# Designing a minibinder against ExcA

A phenylalanine sits on a helix of ExcA, a protein from Enterobacteriaceae, with aliphatic side chains and positively charged lysines and arginines around it. This surface is the target of a 67-residue helical minibinder.

Target sequence: IDSVLIWMLKKDFRSRKLYQVTASMKNSGFFEPHKDCEHYDLARRTYIGFDFSTGIIGVASLYATSSIKRERLFFEAETVESWESVGRELIINLRNTGLTTITITAPNINKAYRDMEIICRTHKNRDENYQHLKSKLTDAGWFINSNY

Starting binder: PSKETREAVEKWSEELKNMNEDEQDDWIERKLDAGDLTTDEIMALAIVIDRYFPIWGKRYDEEIRNQ

Computed backbone of the complex, before any changes:
């Protein structure tokens, strides 16, 4: 009985942790994806969100199978070199100095793949504050910049 | 909540309030992984998790009033 309660509490904690991380990503006002363009996988503890107005992609991963070194990370759609879906995984290769590969999962992988395709093709609207906020997040280590 | 639960919440909250978020996360994971918690301690851990990692709203800290 107690082992079942501990298991349930561990599952709950990891779900809360993901929601809290993604809330912090959105509370800055920098990252405002539409809810239809967010993809939570609570079982795998991953998230990807697409902000089509700015072209910013936000990812969060709390599970060790991710290549992400931090729990939350932003990058511009322009930083994406390539992506593919394999089973339930979306694998994203970035053109940055570290040659980062991000793996996340999504319940509707086809929709997540299509959202990635669309954001990479969409004209981006970035206002006067964008570079300031991007710089702050880069300094905090939450933003990956393109190698070129 | 039982007396034992309330005492555990107070004890653990006192330990956690001086930690940063990453340290609190690690502490909670270690408690969950240890696996020898009593039922009262499991209830207390649930309360502590809700205070420091809430689904909605701000984390519990000394700046938040009237929790």
């Amino acid at each position: 009985i107690d082992s079942v309660l501990i298991w349930m509490l561990k599952k709950d904690f990891r779900s809360r942790k993901l929601y809290q991380v993604t809330a912090s990503m959105k509370n800055s006002g920098f990252f405002e994806p539409h809810k239809d363009c967010e993809h939570y996988d609570l079982a795998r503890r991953t998230y990807i969100g697409f902000d089509f107005s700015t072209g910013i992609i936000g990812v969060a991963s709390l599970y060790a199978t991710s290549s992400i070194k931090r729990e939350r990370l932003f990058f511009e759609a322009e930083t994406v070199e390539s992506w593919e879906s394999v089973g339930r995984e979306l694998i994203i290769n970035l053109r940055n100095t570290g040659l980062t590969t991000i793996t996340i999962t999504a319940p509707n992988i086809n929709k997540a793949y299509r959202d990635m395709e669309i954001i990479c093709r969409t004209h981006k609207n970035r206002d006067e504050n964008y570079q300031h906020l991007k710089s702050k997040l880069t300094d905090a280590g939450w933003f990956i910049n393109s190698n070129y | 909540p039982s007396k034992e639960t309330r005492e555990a919440v107070e004890k653990w909250s006192e330990e956690l309030k001086n930690m940063n978020e990453d340290e609190q996360d690690d502490w909670i994971e270690r408690k969950l992984d240890a696996g020898d918690l009593t039922t009262d301690e499991i209830m207390a851990l649930a309360i502590v998790i809700d205070r420091y990692f809430p689904i909605w709203g701000k984390r519990y800290d000394e700046e938040i009033r009237n929790q």

All structures and outcomes here are computed rather than measured, reflecting how a model rates each variant's predicted interface.

That phenylalanine is target F13, and the starting binder meets it with helices 2 and 3. Each mutant is made from, and compared with, the template, meaning the best design so far.

## Mutant 1

Problem: Binder K58, in helix 3, has no lasting contact with the target. What does K58A do?

Solution: It scores level with the template, which is kept. Alanine makes no steady contact either, so the lysine's charge and length seem dispensable.

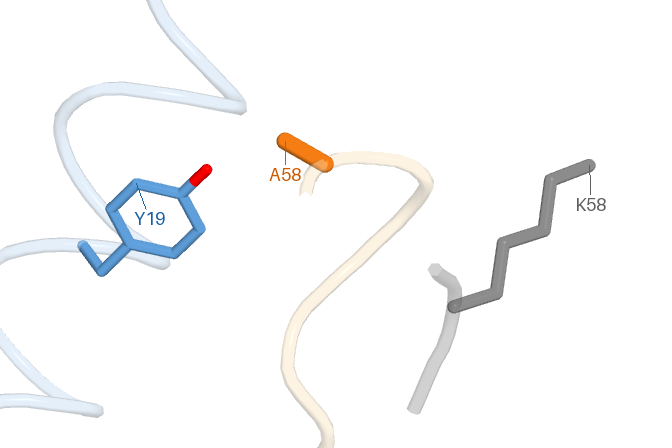
K58A near target Y19, with the old binder overlaid on the new pose (old side chain gray, new orange, target residues blue). In every panel, a dashed line is a polar contact in that particular model; the text counts only contacts that most of the models share.

## Mutant 2

Problem: Binder L45, in helix 3, rests against target L9. How does L45Y fare?

Solution: It is a far poorer predicted binder and is dropped. The model no longer places it reliably. Tyrosine's bulky ring and polar hydroxyl probably fit badly where two leucines met.

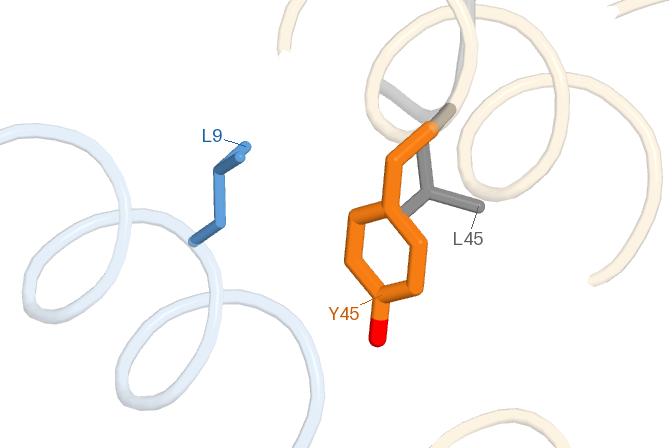
L45Y beside target L9.

## Mutant 3

Problem: Binder I55, in helix 3, lies against target R16. What follows from I55G?

Solution: The mutant scores below the template, so I55 stays. Its pose is uncertain. Glycine has no side chain to cover the arginine's hydrocarbon stem, and its flexibility may also loosen the helix.

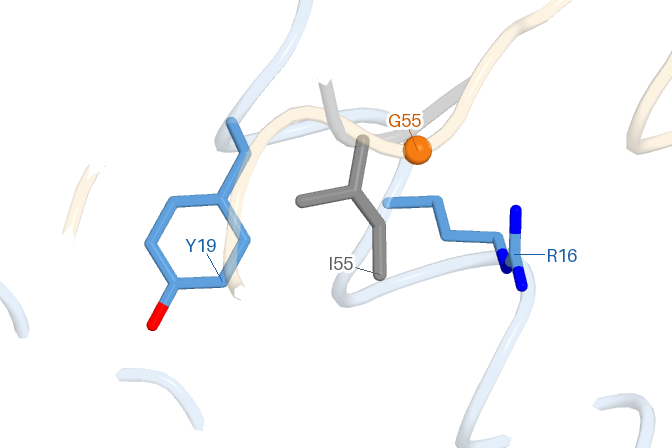
I55G overlaid on the earlier pose, with target R16 and Y19.

## Mutant 4

Problem: In binder helix 3, F53 touches target F13, while D61 has no steady partner. How does F53L/D61H compare?

Solution: It is a better predicted binder and becomes the template. The pose shifts, and L53 meets target F13, R16, K17 and Q20, with a backbone hydrogen bond to R16. Binder Y52 reaches target F13, and binder W56 and Y60 reach target Y19, while binder P54 loses its backbone hydrogen bond to target Q20. The smaller leucine may let the helix settle differently, but H61, although it lacks a steady contact, could also contribute.

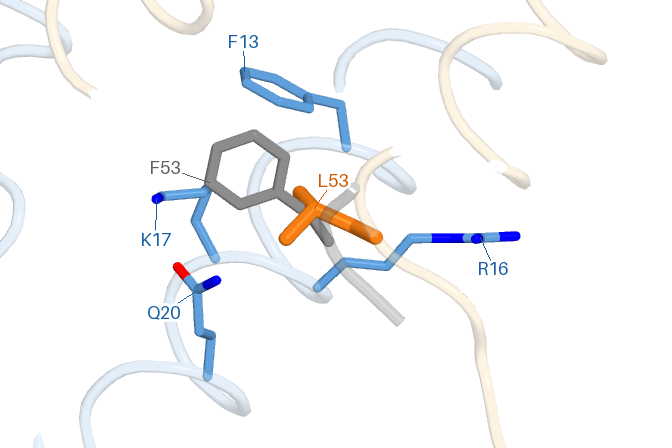
F53L among target F13, R16, K17 and Q20.

## Mutant 5

Problem: Binder E63, late in helix 3, only grazes target K35 and Y40. What does E63I do?

Solution: It scores far below the template and is discarded. No dependable pose emerges, and the glutamate's faint contacts do not explain so large a fall.

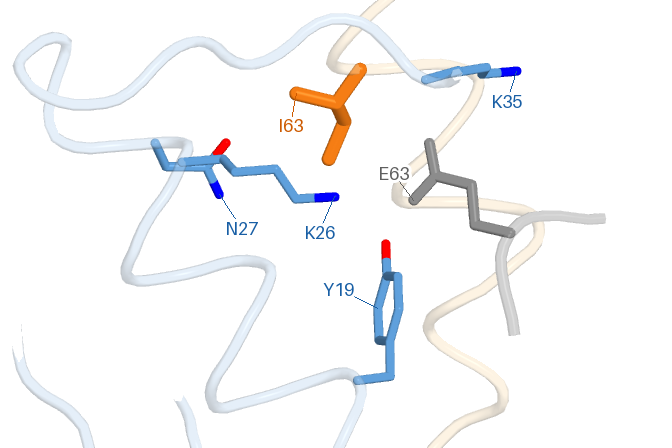
E63I overlaid on the earlier pose, with target Y19, K26, N27 and K35.

## Mutant 6

Problem: Binder I49, in helix 3, nestles against target L9 and F13. What is the effect of I49F?

Solution: The result is a much poorer predicted binder, and I49 remains. The model cannot settle on a placement. Both side chains are hydrophobic, so the ring's size and shape are the likely trouble.

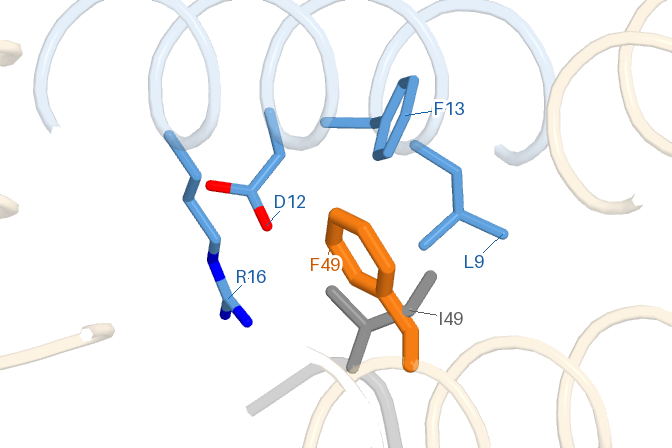
I49F with target L9, D12, F13 and R16.

## Mutant 7

Problem: Binder L53 contacts target F13, R16, K17 and Q20. How does L53S fare?

Solution: It scores far below the template, which stands. No reliable complex is predicted. A small, polar serine presumably cannot cover the aromatic ring and long side-chain stems as leucine does.

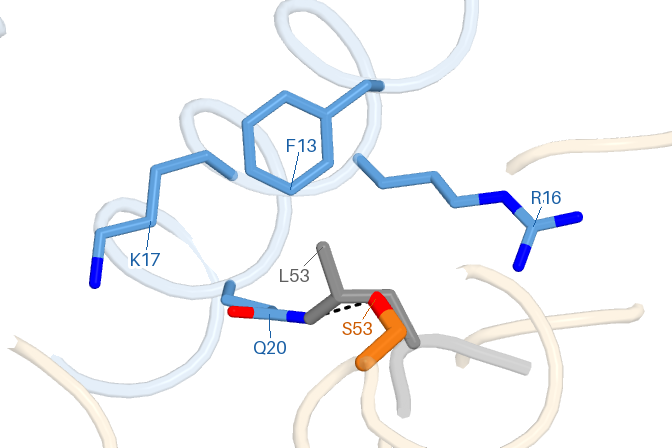
L53S with target F13, R16, K17 and Q20.

## Mutant 8

Problem: The same leucine touches both the aromatic target F13 and the basic target R16 and K17. What does L53E bring?

Solution: This too is a far poorer predicted binder, so L53 stays. Its placement is again uncertain. Together with serine, glutamate suggests that this position needs nonpolar packing despite the positive charges nearby.

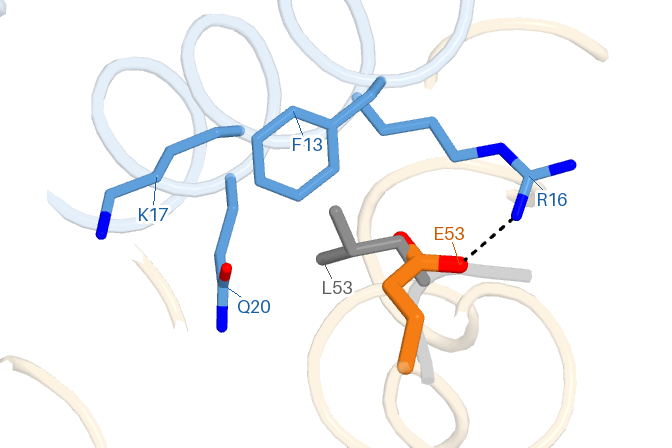
L53E with target F13, R16, K17 and Q20.

## Mutant 9

Problem: Binder N66, in the tail after helix 3, has no steady target contact. What happens with N66K?

Solution: It scores above the template and replaces it. K66 finds no regular partner. Binder R59 gains target Y19 and K35, and binder Y60 hydrogen-bonds to target D12, while binder I64 and Q67 lose packing. Any benefit appears indirect, perhaps through rearranging the helix end.

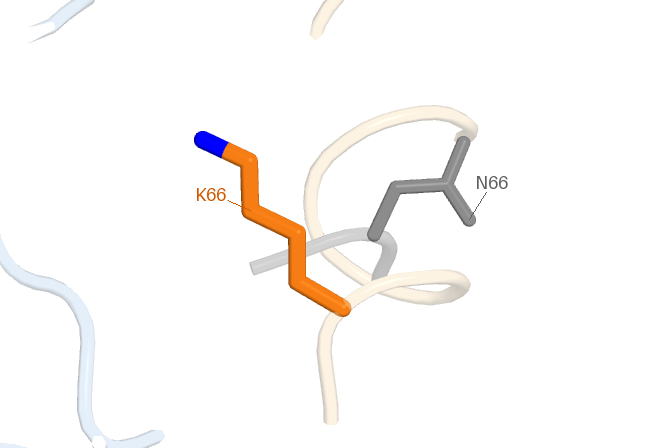
N66K, with no target residue near enough to draw.

## Mutant 10

Problem: Binder I28, in helix 2, touches target F13. In binder helix 3, T39 hydrogen-bonds to target D2 and P54 brushes target R16. How does I28L/T39K/P54Q compare?

Solution: It is a better predicted binder, and all three mutations carry forward. L28 still meets target F13, while K39 and Q54 only skim target D2 and Q20, respectively. The pose shifts, costing binder Y52 and L53 some contacts, but binder E21, D25 and D26 gain salt bridges to target R72, R45 and R70, in that order. Removing a helical proline may permit this charge pairing, though no mutation can be credited alone.

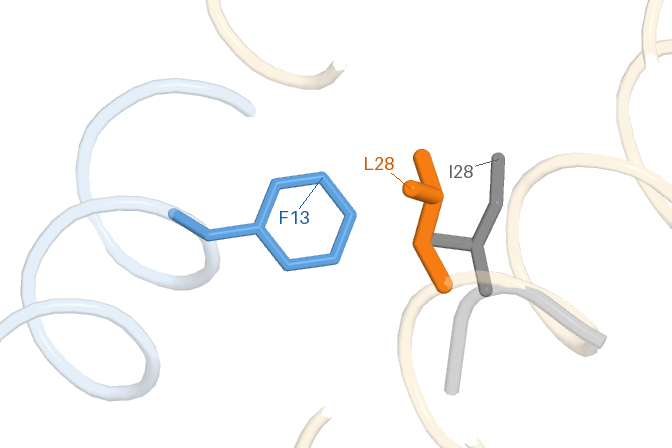
I28L beside target F13, with the old binder overlaid on the new pose.

## Mutant 11

Problem: Binder P1, at the amino terminus, makes no lasting target contact. What does P1M change?

Solution: Predicted binding is about the same, and the template is kept. M1 is also unengaged. Binder Y52 takes over from W56 at target F13 and K17, apparently an even trade.

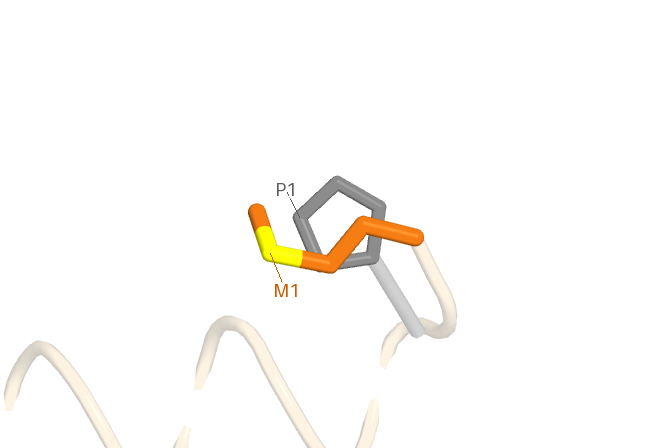
P1M, with no target residue near enough to draw.

## Mutant 12

Problem: Binder E63 now lies against target A140 and W142, hydrogen-bonding to the latter. What does E63I do in this setting?

Solution: It scores about level with the template and is not adopted. I63 leans on target W142, perhaps replacing the hydrogen bond with nonpolar contact. The contrast with mutant 5 shows how much a mutation's effect can depend on its background.

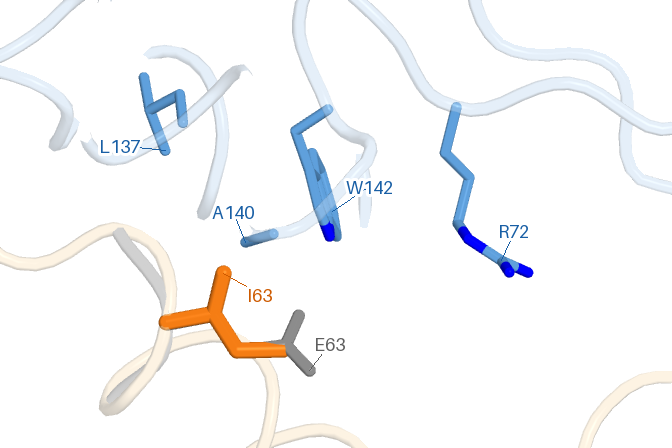
E63I with target R72, L137, A140 and W142.

## Mutant 13

Problem: Binder E21, in helix 2, forms salt bridges with target K17 and R72. How does E21L fare?

Solution: It is a poorer predicted binder, so E21 stays. Leucine has no steady partner, and binder D25 and D26 lose their bridges to target arginines, despite new contacts elsewhere. The glutamate probably helps hold this acidic stretch against the target's basic patch.

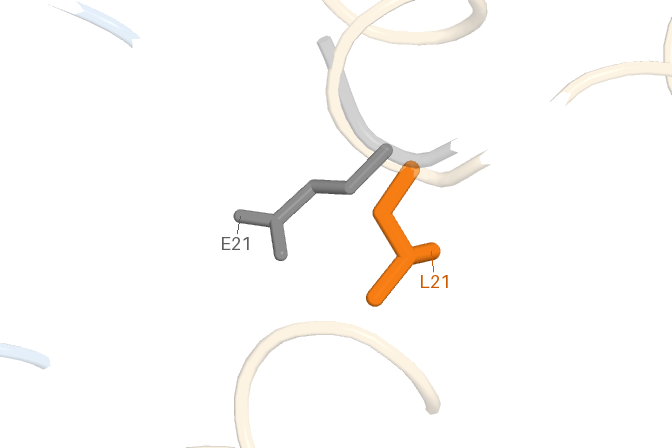
E21L, with the old binder overlaid on the new pose and no target residue near enough to draw.

## Mutant 14

Problem: Binder S13, in helix 1, has no regular contact with ExcA. What follows from S13A?

Solution: The mutant scores above the template and takes its place. A13 makes no steady contact, but binder L37 gains target I6, binder Y52 replaces W56 at target F13 and K17, and binder D25 loses its bridge to target K17. Alanine favors helices and may steady the fold, though the contacts do not establish a cause.

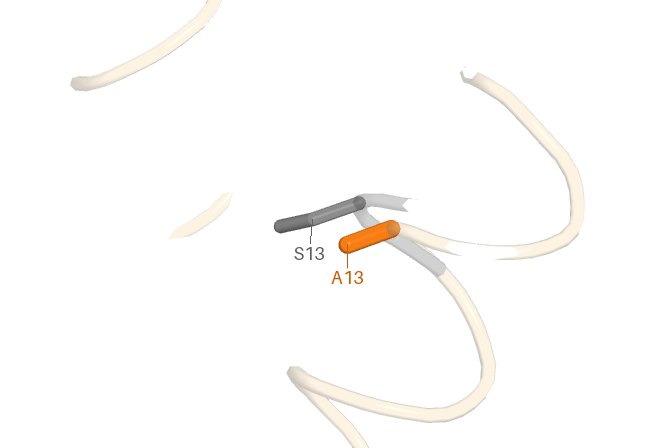
S13A, with no target residue near enough to draw.

## Mutant 15

Problem: Binder L28 sits against target F13. What does the reversion L28I do?

Solution: It is a comparable predicted binder, and the template keeps L28. Isoleucine also reaches target F13, although binder L37 leaves target I6. Either aliphatic shape seems to serve.

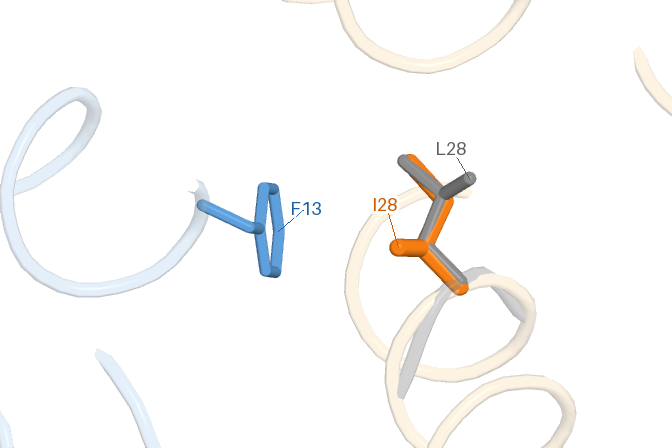
L28I beside target F13.

## Mutant 16

Problem: Binder Y52, in helix 3, touches target F13 and K17 and hydrogen-bonds to that lysine. How does Y52L compare?

Solution: It scores above the template and is carried forward. L52 has no steady target contact, but binder W56 returns to target F13 and K17, and binder D25 again bridges to that lysine, while binder Y60 loses its hydrogen bond to it. Leucine may make room for the tryptophan. That is at best a partial explanation, since mutant 14 improves with the opposite exchange.

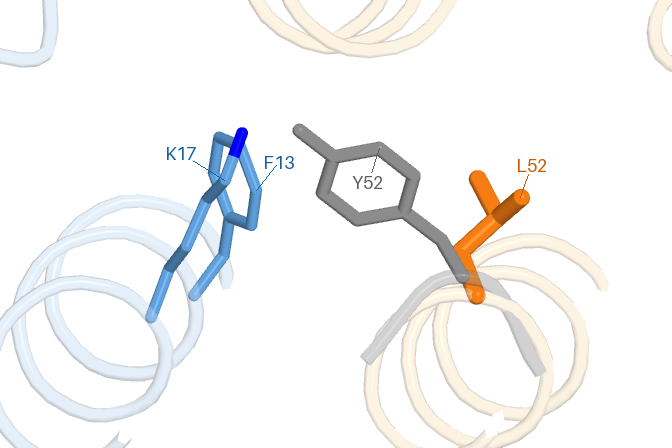
Y52L with target F13 and K17.

## Mutant 17

Problem: In binder helix 2, D25 pairs with target K17, R45 and R70, and L28 touches target F13. Binder Y60, in helix 3, lies against target Q20, V21, R72 and W142. What does D25E/L28I/Y60D do?

Solution: It is a far poorer predicted binder and is rejected. E25 and I28 touch target F13, but E25 bridges only to target R45 and approaches the like-charged target E71. D60 trades the ring's broad packing for a bridge to target R72, which binder E21 loses. Since L28I alone is neutral in mutant 15, the other two mutations are the likelier causes.

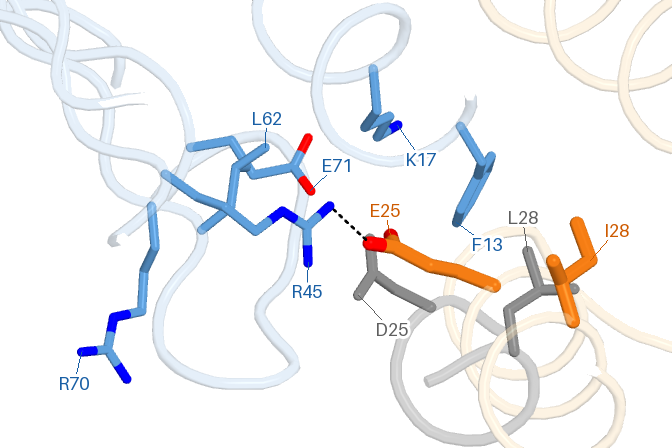
D25E and L28I with target F13, K17, R45, L62, R70 and E71.

## Mutant 18

Problem: Binder D25 bridges to target K17, R45 and R70, and binder E63 hydrogen-bonds to target W142. How does D25E/E63Y fare?

Solution: It scores far below the template, which is retained. E25 pairs only with target R70, binder Y63 rests on target A140 and W142, and binder E29 loses its packing. Both mutants carrying D25E fall sharply, hinting that aspartate's shorter reach suits this cluster, but neither isolates it.

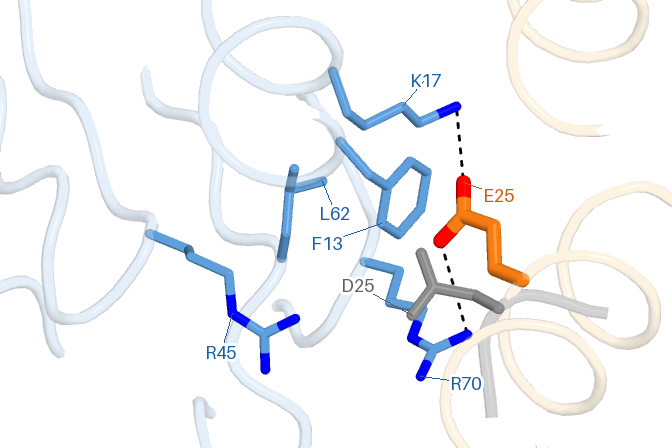
D25E with target F13, K17, R45, L62 and R70.

## Mutant 19

Problem: Binder E29, in helix 2, touches target F13 and Y63 and bridges to target R14 and R45. Binder Q54, in helix 3, has no steady partner. What comes of E29D/Q54K?

Solution: It is a poorer predicted binder and is set aside. D29 keeps only the bridge to target R14, while K54 stays unengaged. Binder D22 loses its bridge to target R70, and binder L32 leaves target F13. The shorter acid probably lacks reach, although Q54K may share responsibility.

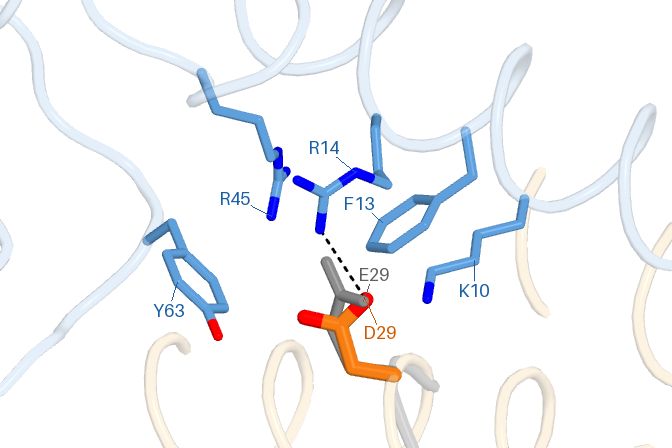
E29D with target K10, F13, R14, R45 and Y63.

## What ExcA wants from a binder

The best design is mutant 16, a far better predicted binder than the start. It carries S13A/I28L/T39K/Y52L/F53L/P54Q/D61H/N66K.

Final binder: PSKETREAVEKWAEELKNMNEDEQDDWLERKLDAGDLTKDEIMALAIVIDRLLQIWGKRYHEEIRKQ

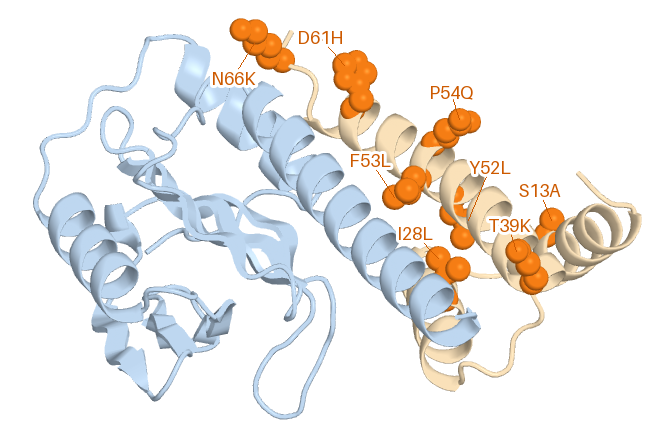
The final complex, with the target pale blue, the binder pale orange and side chains that differ from the start as orange spheres.

The predictions favor an aliphatic center. Binder L28, L32, L37, I42, L45 and I49 cover the target helix around I6, L9 and F13, while binder L53 lies along target R16 and K17. Binder position 28 accepts leucine or isoleucine. Large nonpolar side chains extend this surface, with binder W56 on target F13 and K17, and binder Y60 and I64 reaching target W142.

They also favor acids facing the target's basic residues. Binder E21, D22, D25, D26 and E29 engage target R14, K17, R45, R70 and R72, while binder D33 and D50 pair with target K10 and R16, respectively. Aspartate at binder position 25 and glutamate at 29 appear preferable, though that evidence comes from combined mutations.

In the binder, the predictions argue against tyrosine at 45, phenylalanine at 49, polar or acidic residues at 53, glycine at 55 and replacing the acid at 21 with leucine. Positions without steady target contacts, such as 13 and 66, still deserve attention, because mutations there can improve predicted binding.